A tryptophan on a loop marked the binding site of the target, a Chloroflexota protein annotated as a chaperonin. Around it lay a largely hydrophobic strand, a glutamate-rich turn and several basic side chains.

Target sequence: MAASIVLTSDSPLLDQLDFKPYRNIAIRLVKPFLPNEGDPQTMEVKTPWGALLIAKKGDMLLSEVDKPEDMWPIDPEIFDKTYILIEPGVCMKRAVTMLVPMVNVTNGNEDEIVTVETLEGPENVRAGDFYLAKGIRGEIWAYPNEKVKLIMKPVD

The starting design was a helical minibinder of 92 residues: SDEERRERRIEIRAKLMRRYLESQRERIAEAKGLSDEEAEKEIDRLVENYREYVEENLDVSSGNGALSLEDFREFFEDQGYGDEYYEEVVEQ

Computed backbone of the complex, before any changes:
């Protein structure tokens, strides 16, 4: 039985893996926060992740399509750089994520446990259930197969 | 252990949220009509409330929860904070 593998962002094994670009195709709703002159120019927003943020006039308010009332604000300049409008009120992320099936780390062994040293510490994952993700600064994390199936498409 | 990993994530996320909220202190003060001192106390309260939320909802056994690392990274990217911000908090 194969021993557990520990991956860090510096692991030489990463250079041998055939990471492919994937695009997040999940659609999000978006609208600008544009209060009238006589109304408050800021708004408290309780985000879906538990943070309370302050939106200001001109911020973009984003939400998931199945929970349109659960919004989070984004600075409009950041929105323009990170999202693409598909049609009025509908957007998706511009960025791609580099992914490779985790079983490529274990040479096809689905049951082998891989420890992935992420920015928040180690995660122990069964190779058959995850992809390995790599960020632009070399950071790595485990990305669930089920999420890839639902919202990630390879970029040709 | 799972409990050690969970506690580490809670601490990191609370530190990130505090740094973000401190960067928003003027906006918070103006929106709530607070002095600088009162705004700092409000940030303390908001961070503690956020820490409690994470403590109640973080599931280190699942990559698909609302508090997953992928979702949290995306939230901070939407606020203009990339992974270098994480590294500062982790004290590299």
């Amino acid at each position: 039985m194969a021993a557990s593998i520990v991956l860090t962002s510096d692991s030489p094994l990463l250079d041998q893996l055939d990471f492919k670009p994937y695009r997040n195709i999940a659609i999000r709703l978006v609208k600008p926060f544009l209060p009238n002159e006589g109304d408050p120019q800021t708004m408290e927003v309780k985000t879906p992740w538990g943070a309370l943020l302050i939106a200001k006039k001109g911020d973009m308010l984003l939400s998931e399509v199945d929970k349109p009332e659960d919004m989070w604000p984004i600075d409009p300049e950041i929105f323009d750089k990170t999202y693409i409008l598909i049609e009025p009120g509908v957007c998706m992320k511009r960025a791609v994520t580099m992914l490779v099936p985790m079983v490529n780390v274990t040479n096809g062994n689905e049951d082998e446990i891989v420890t992935v040293e992420t920015l928040e510490g180690p995660e122990n994952v069964r190779a058959g259930d995850f992809y390995l993700a790599k960020g632009i600064r070399g950071e790595i994390w485990a990305y669930p197969n089920e999420k890839v199936k639902l919202i990630m498409k390879p970029v040709d | 252990s799972d409990e050690e990993r969970r506690e580490r994530r809670i601490e990191i996320r609370a530190k990130l949220m505090r740094r973000y909220l401190e960067s928003q202190r003027e906006r918070i003060a103006e929106a709530k009509g607070l002095s600088d001192e009162e705004a700092e106390k409000e940030i303390d309260r908001l961070v503690e409330n956020y820490r409690e939320y994470v403590e109640e909802n973080l599931d280190v056994s699942s990559g698909n929860g609302a508090l997953s690392l992928e979702d949290f990274r995306e939230f901070f990217e939407d606020q203009g904070y990339g992974d270098e911000y994480y590294e500062e908090v982790v004290e590299q």

Every structure and every effect on binding described here came from prediction, and none was measured. A script chose the replacements, all in the binder, and each design was built from and compared with the current lead, initially the starting sequence.

The first design changed valine 60 to asparagine, glycine 63 to tryptophan and glutamate 77 to phenylalanine, and was a poorer predicted binder. Binder Gly63 had grazed the target's Pro144, and Glu77 the target's Ile78 and Lys93. None of the new side chains found a steady partner, so two large rings were added without any lasting packing.

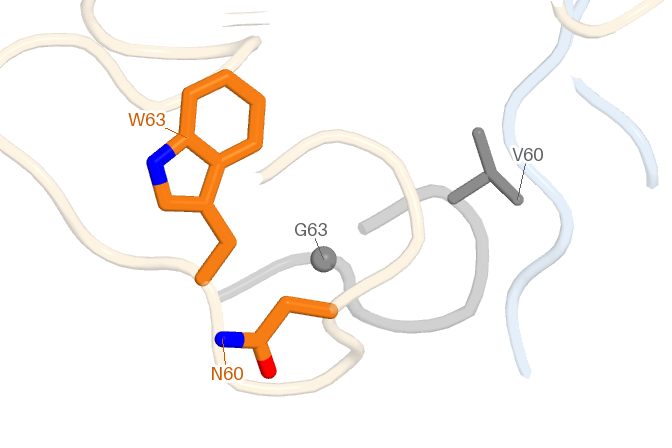
Glycine 63 to tryptophan and valine 60 to asparagine, with the old binder overlaid on the new pose, old side chains gray, new ones orange and no target residue (blue in these close-ups) near enough to draw. These views use one predicted model apiece and draw its polar contacts as dashes; a bond that most other predictions lack is treated as absent in the text.

With arginine 27 to glutamine and asparagine 64 to phenylalanine, predicted affinity was far lower, and the binder could not be placed reliably. Binder Arg27 had hydrogen-bonded to the backbone of the target's Ile54 and formed a salt bridge with its Asp59, while binder Asn64 had rested against the target's Pro144. Glutamine is shorter than arginine and uncharged, so loss of the bridge was a plausible contributor.

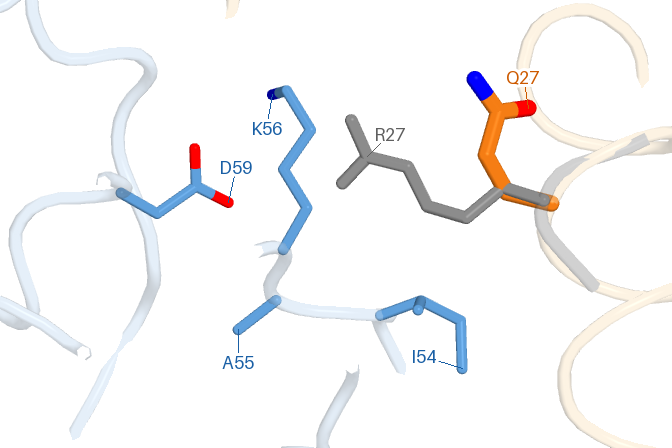
Arginine 27 to glutamine, beside the target's Ile54, Ala55, Lys56 and Asp59.

Changing phenylalanine 72 to tyrosine, glutamate 74 to aspartate and glutamate 84 to methionine sent computed binding down. Binder Glu74 had bridged to both Arg28 and Lys93 of the target, whereas the shorter aspartate reached only Lys93, although binder Asp78 picked up the arginine. The other two positions made marginal contact at most.

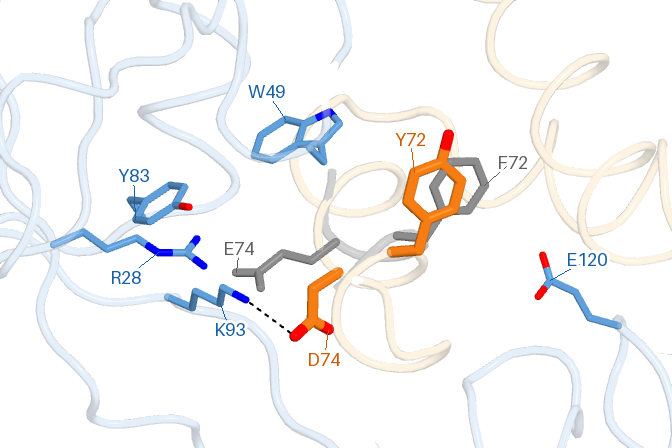
Glutamate 74 to aspartate and phenylalanine 72 to tyrosine, with the target's Arg28, Trp49, Tyr83, Lys93 and Glu120.

Leucine 21 to tyrosine, paired with phenylalanine 72 to tyrosine, gave a better predicted binder, which became the current lead. Binder Leu21 had only brushed the target's Leu52, but the tyrosine lay against it and hydrogen-bonded to its backbone. A ring with a hydroxyl suits a strand that offers both hydrophobic side chains and free backbone groups. Binder Tyr72 made no steady contact, making position 21 the likelier source of the gain.

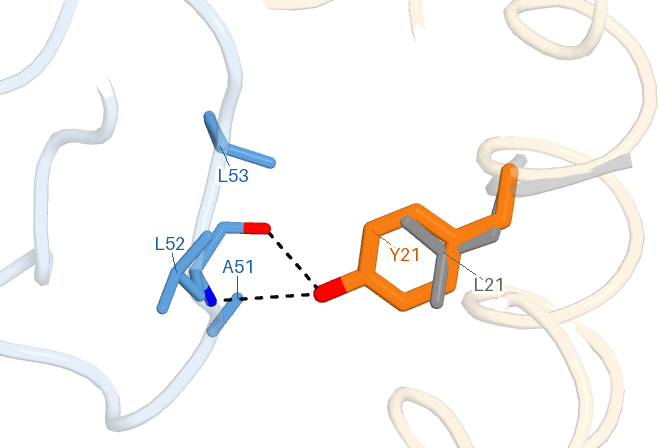
Leucine 21 to tyrosine, alongside the target's Ala51, Leu52 and Leu53.

Computed binding went up with aspartate 71 to serine and tyrosine 85 to glutamine, and both were carried forward. Binder position 71 gave up a salt bridge with the target's Lys147 for a faint contact with its Trp49, and position 85 had no steady partner before or after. These contacts did not explain the improvement.

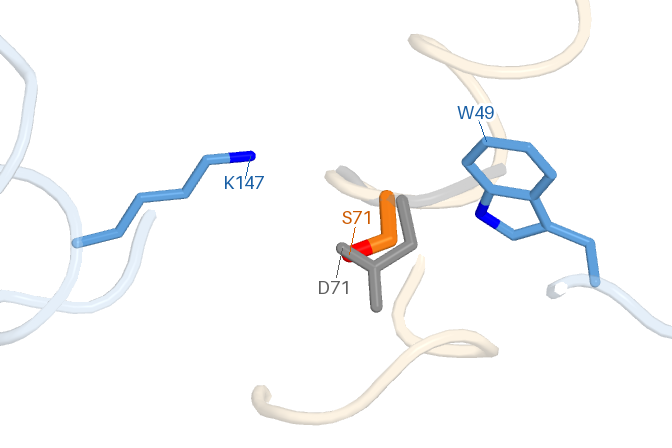
Aspartate 71 to serine, with the target's Trp49 and Lys147.

A design carrying arginine 9 to leucine, arginine 27 to histidine and glutamate 70 to alanine was a much poorer predicted binder. All three positions kept some packing but lost their salt bridges, Arg9 to the target's Glu120 and Glu123, Arg27 to its Asp59 and Glu70 to its Lys147. Charge pairing therefore appeared important, although the share of each pair was unknown.

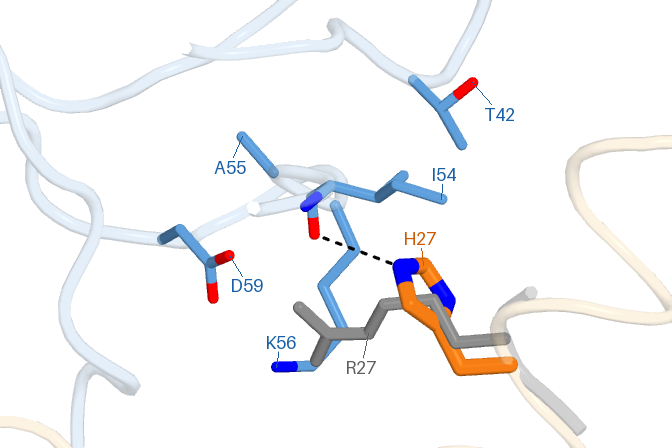
Arginine 27 to histidine, with the target's Thr42, Ile54, Ala55, Lys56 and Asp59.

After lysine 32 to tyrosine and tyrosine 72 to phenylalanine, predicted affinity was essentially unchanged, and the current lead was kept. Binder Tyr32 exchanged the lysine's salt bridge to the target's Glu44 for a hydrogen bond and packing against Glu44 and Ile54. Binder residues Ile28 and Ala31 lost contact with that isoleucine, so gains and losses may have cancelled. Position 72 remained peripheral.

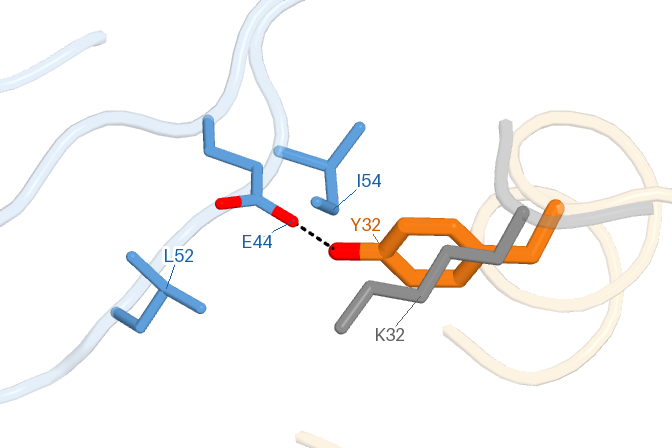
Lysine 32 to tyrosine, near the target's Glu44, Leu52 and Ile54.

Predicted affinity was lower for arginine 9 to glutamine, isoleucine 28 to tyrosine and aspartate 83 to glycine. Binder Tyr28 added hydrogen bonds to the backbone of the target's Leu52 and Ile54. However, binder Gln9 could not keep the arginine's salt bridges, and Gly83 lost the aspartate's packing against the target's Leu119 and Glu139. Glycine also tends to weaken helices, and these costs may have hidden any benefit from the tyrosine.

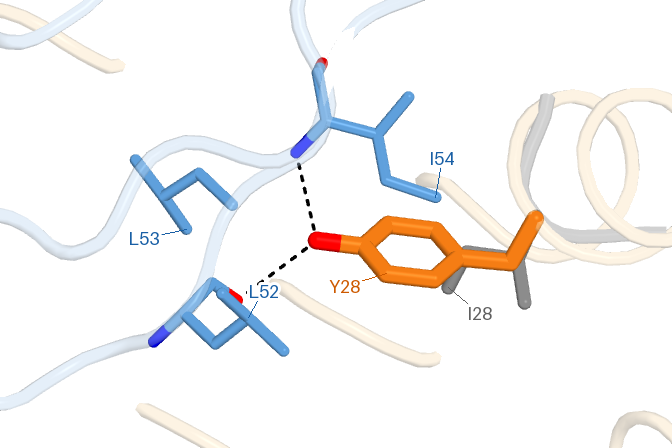
Isoleucine 28 to tyrosine, along the target's Leu52, Leu53 and Ile54.

Computed binding fell sharply with leucine 46 to valine and valine 90 to glycine, and no dependable arrangement of the complex emerged. Binder Leu46 had lain against the target's Leu52, and binder Val90 had skimmed the target's Leu119. Both replacements shortened a hydrophobic side chain and were less favorable in a helix, so the binder's own fold may have suffered too.

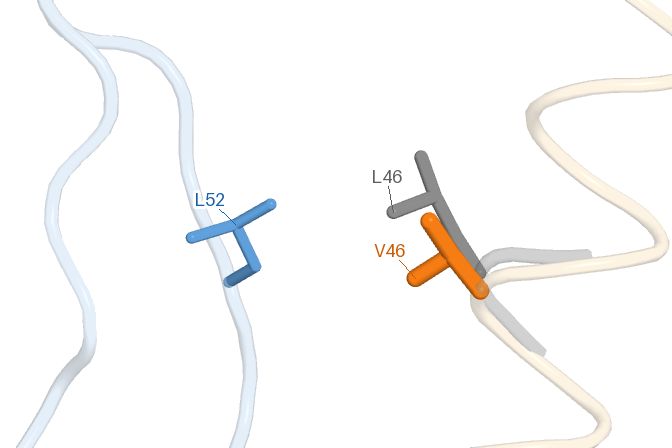
Leucine 46 to valine, with the variant overlaid on the earlier design's pose beside the target's Leu52.

Arginine 9 to serine together with tyrosine 86 to glutamine made a poorer predicted binder. The serine scarcely reached the target's Glu120 and formed neither of the arginine's salt bridges. Binder Gln86 lost the tyrosine's packing against the target's Leu119 and Glu120, and its hydrogen bond to the latter. Both replacements thus loosened the hold on the same acidic turn.

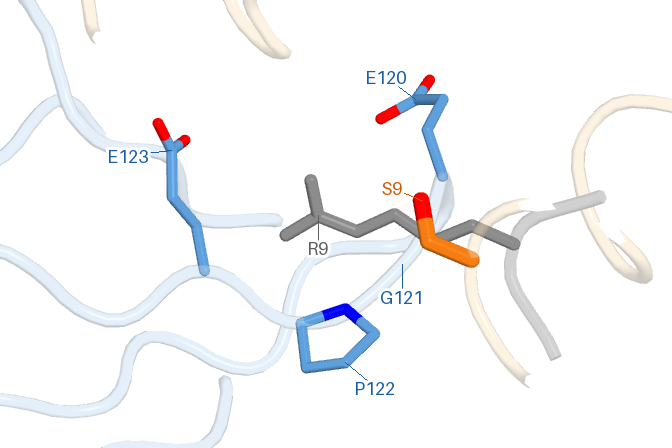
Arginine 9 to serine, facing the target's Glu120, Gly121, Pro122 and Glu123.

With arginine 73 to tyrosine and glutamate 87 to aspartate, predicted affinity was much lower. Binder Arg73 had lain against the target's Trp141, whereas the tyrosine met the target's Glu120 instead. The shorter binder Asp87 lost the salt bridge to the target's Arg137. The pose also shifted, and binder Leu69 came away from the target's Thr118 and Glu120.

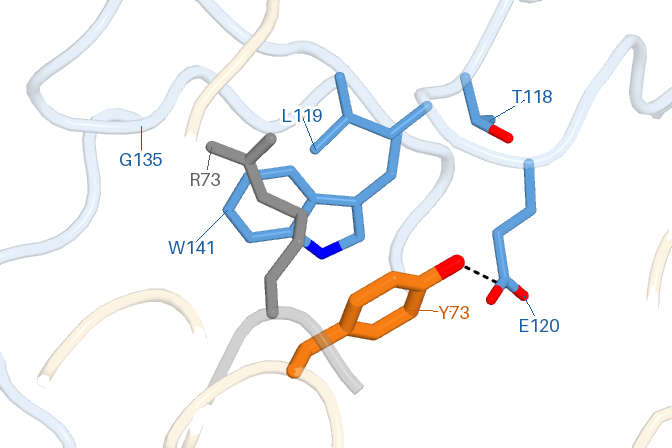
Arginine 73 to tyrosine, among the target's Thr118, Leu119, Glu120, Gly135 and Trp141.

Serine 35 to aspartate, serine 68 to glycine and glutamate 70 to aspartate raised computed binding, and this design became the current lead. Binder Asp70 kept the salt bridge to the target's Lys147 but shed the glutamate's packing against Tyr143 and Lys147. Neither loop position, 35 or 68, contacted the target steadily. The binder nevertheless moved, bringing its Tyr50 and Ser71 against the target's Trp49 and its Tyr21 against the target's Leu53. This repositioning may have mattered more than any one side chain.

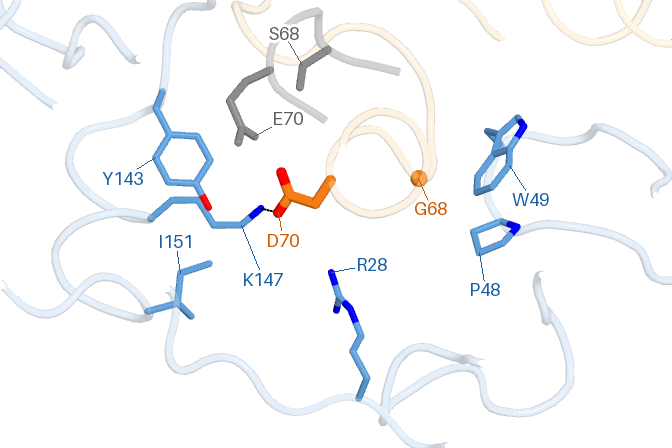
Glutamate 70 to aspartate and serine 68 to glycine, with the old binder overlaid on the new pose near the target's Arg28, Pro48, Trp49, Tyr143, Lys147 and Ile151.

The design with glycine 68 to threonine and tyrosine 72 to alanine had lower predicted affinity. In the current lead, binder Tyr72 now spanned the target's Trp49 and Glu120, but alanine reached only the tryptophan. Binder Thr68 added just a glancing contact with that same ring, and may have restricted a loop that glycine had left flexible.

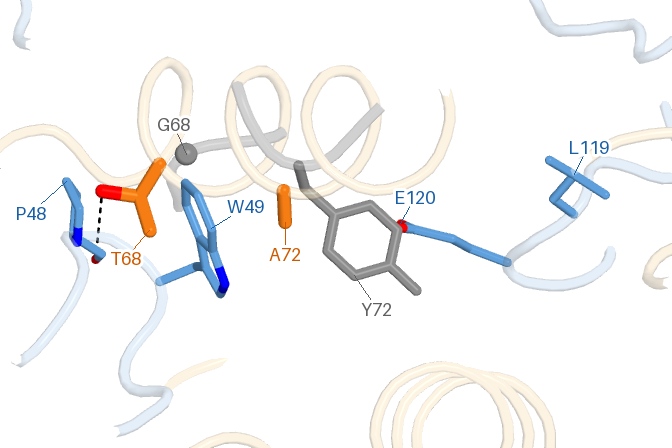
Tyrosine 72 to alanine and glycine 68 to threonine, with the target's Pro48, Trp49, Leu119 and Glu120.

Computed binding went down for tyrosine 20 to valine with isoleucine 28 to methionine. Binder Val20 hardly reached the target's Leu53, which the tyrosine had covered, although binder Met28 met the target's Ile54 more fully. The pose shifted, drawing binder Gln24 onto this strand and separating binder Ser71 from the target's Trp49 and Trp72. The new strand contacts apparently did not make up for these losses.

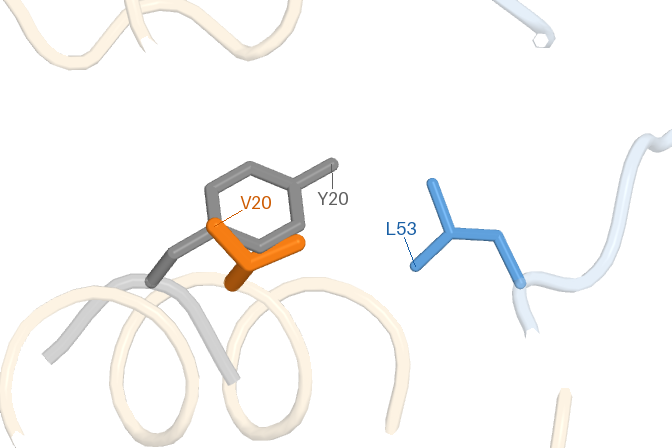
Tyrosine 20 to valine, opposite the target's Leu53.

Glutamate 74 to tyrosine and aspartate 83 to tyrosine produced a far poorer predicted binder. Binder Tyr74 hydrogen-bonded to the target's Arg28 but could not replace the salt bridge. At binder position 83, the ring abandoned the aspartate's hydrogen bond to the target's Ser9 and lay against its Leu119, Arg137 and Glu139. In the altered pose, binder Tyr50 and Ser71 left the target's Trp49.

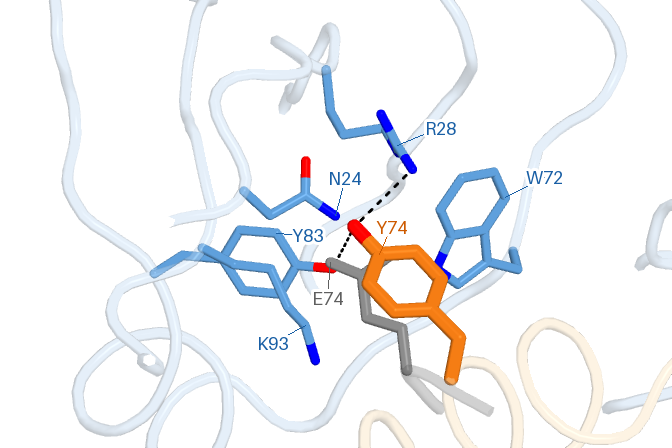
Glutamate 74 to tyrosine, with the target's Asn24, Arg28, Trp72, Tyr83 and Lys93.

Predicted affinity dropped steeply with arginine 9 to leucine and isoleucine 12 to leucine. Binder Arg9 had run along the target's Gly121 and Pro122 and bridged to its Glu123, while binder Ile12 had covered the target's Glu120 and Gly121. The pose changed, and both leucines met only Glu120. Every design that removed Arg9 had fared worse, suggesting a need for its charge and reach, though it was never replaced alone.

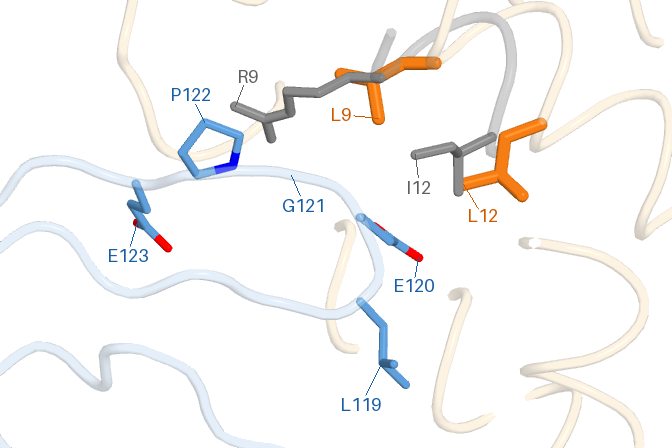
Arginine 9 to leucine and isoleucine 12 to leucine, beside the target's Leu119, Glu120, Gly121, Pro122 and Glu123.

Changing phenylalanine 75 to tyrosine and aspartate 83 to isoleucine gave a poorer predicted binder. Binder Phe75 had sat against the target's Trp49 and Leu53, whereas the more polar tyrosine traded Leu53 for the target's Trp72. Binder Ile83 lost the hydrogen bond to the target's Ser9, and the pose shifted, taking binder Ser71 and Tyr72 off the target's Trp49.

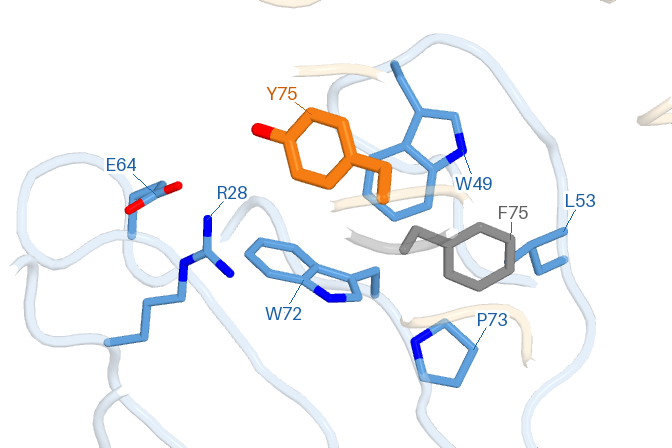
Phenylalanine 75 to tyrosine, with the target's Arg28, Trp49, Leu53, Glu64, Trp72 and Pro73.

The best design overall was thus the lead that introduced Asp35, Gly68 and Asp70 while retaining Tyr21, Ser71, Tyr72 and Gln85. It was a far better predicted binder than the starting design, and its interface was modelled with confidence.

Final sequence: SDEERRERRIEIRAKLMRRYYESQRERIAEAKGLDDEEAEKEIDRLVENYREYVEENLDVSSGNGALGLDSYREFFEDQGYGDEQYEEVVEQ

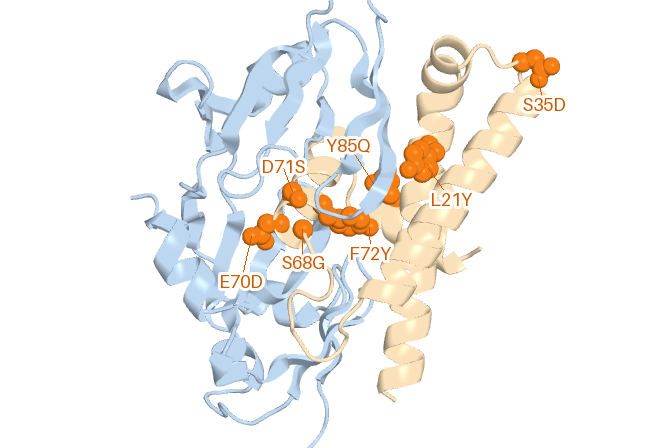
The whole final complex, with the target pale blue, the binder pale orange and side chains that differ from the start as orange spheres.

The predictions favored a binder that surrounded the target's Trp49 and covered the strand from Ala51 to Ile54. In the binder, this meant aromatic rings at positions 50, 53, 72 and 75, methionine at 17 and a small serine at 71 around the tryptophan. Along the strand it meant leucine at 46 and tyrosines at 20 and 21, the latter hydrogen-bonding to the target's backbone.

Around this center, the predictions favored complementary charge: binder Arg9 and Arg73 facing the target's Glu123 and Glu120, Arg27 facing its Asp59, and acidic residues at 70, 74 and 78 facing its Lys147, Arg28 and Lys93. Binder Ile12 and Tyr86 lay along the acidic turn and Asp83 hydrogen-bonded to the target's Ser9, while position 32 appeared to accept lysine or tyrosine. Since replacements came in groups, these preferences remained inferences. The changes to avoid, as predicted, were removing the arginines, trimming hydrophobic side chains that met the strand, putting bulky hydrophobic residues in place of Glu74 or Asp83, and adding large rings with nothing to pack against.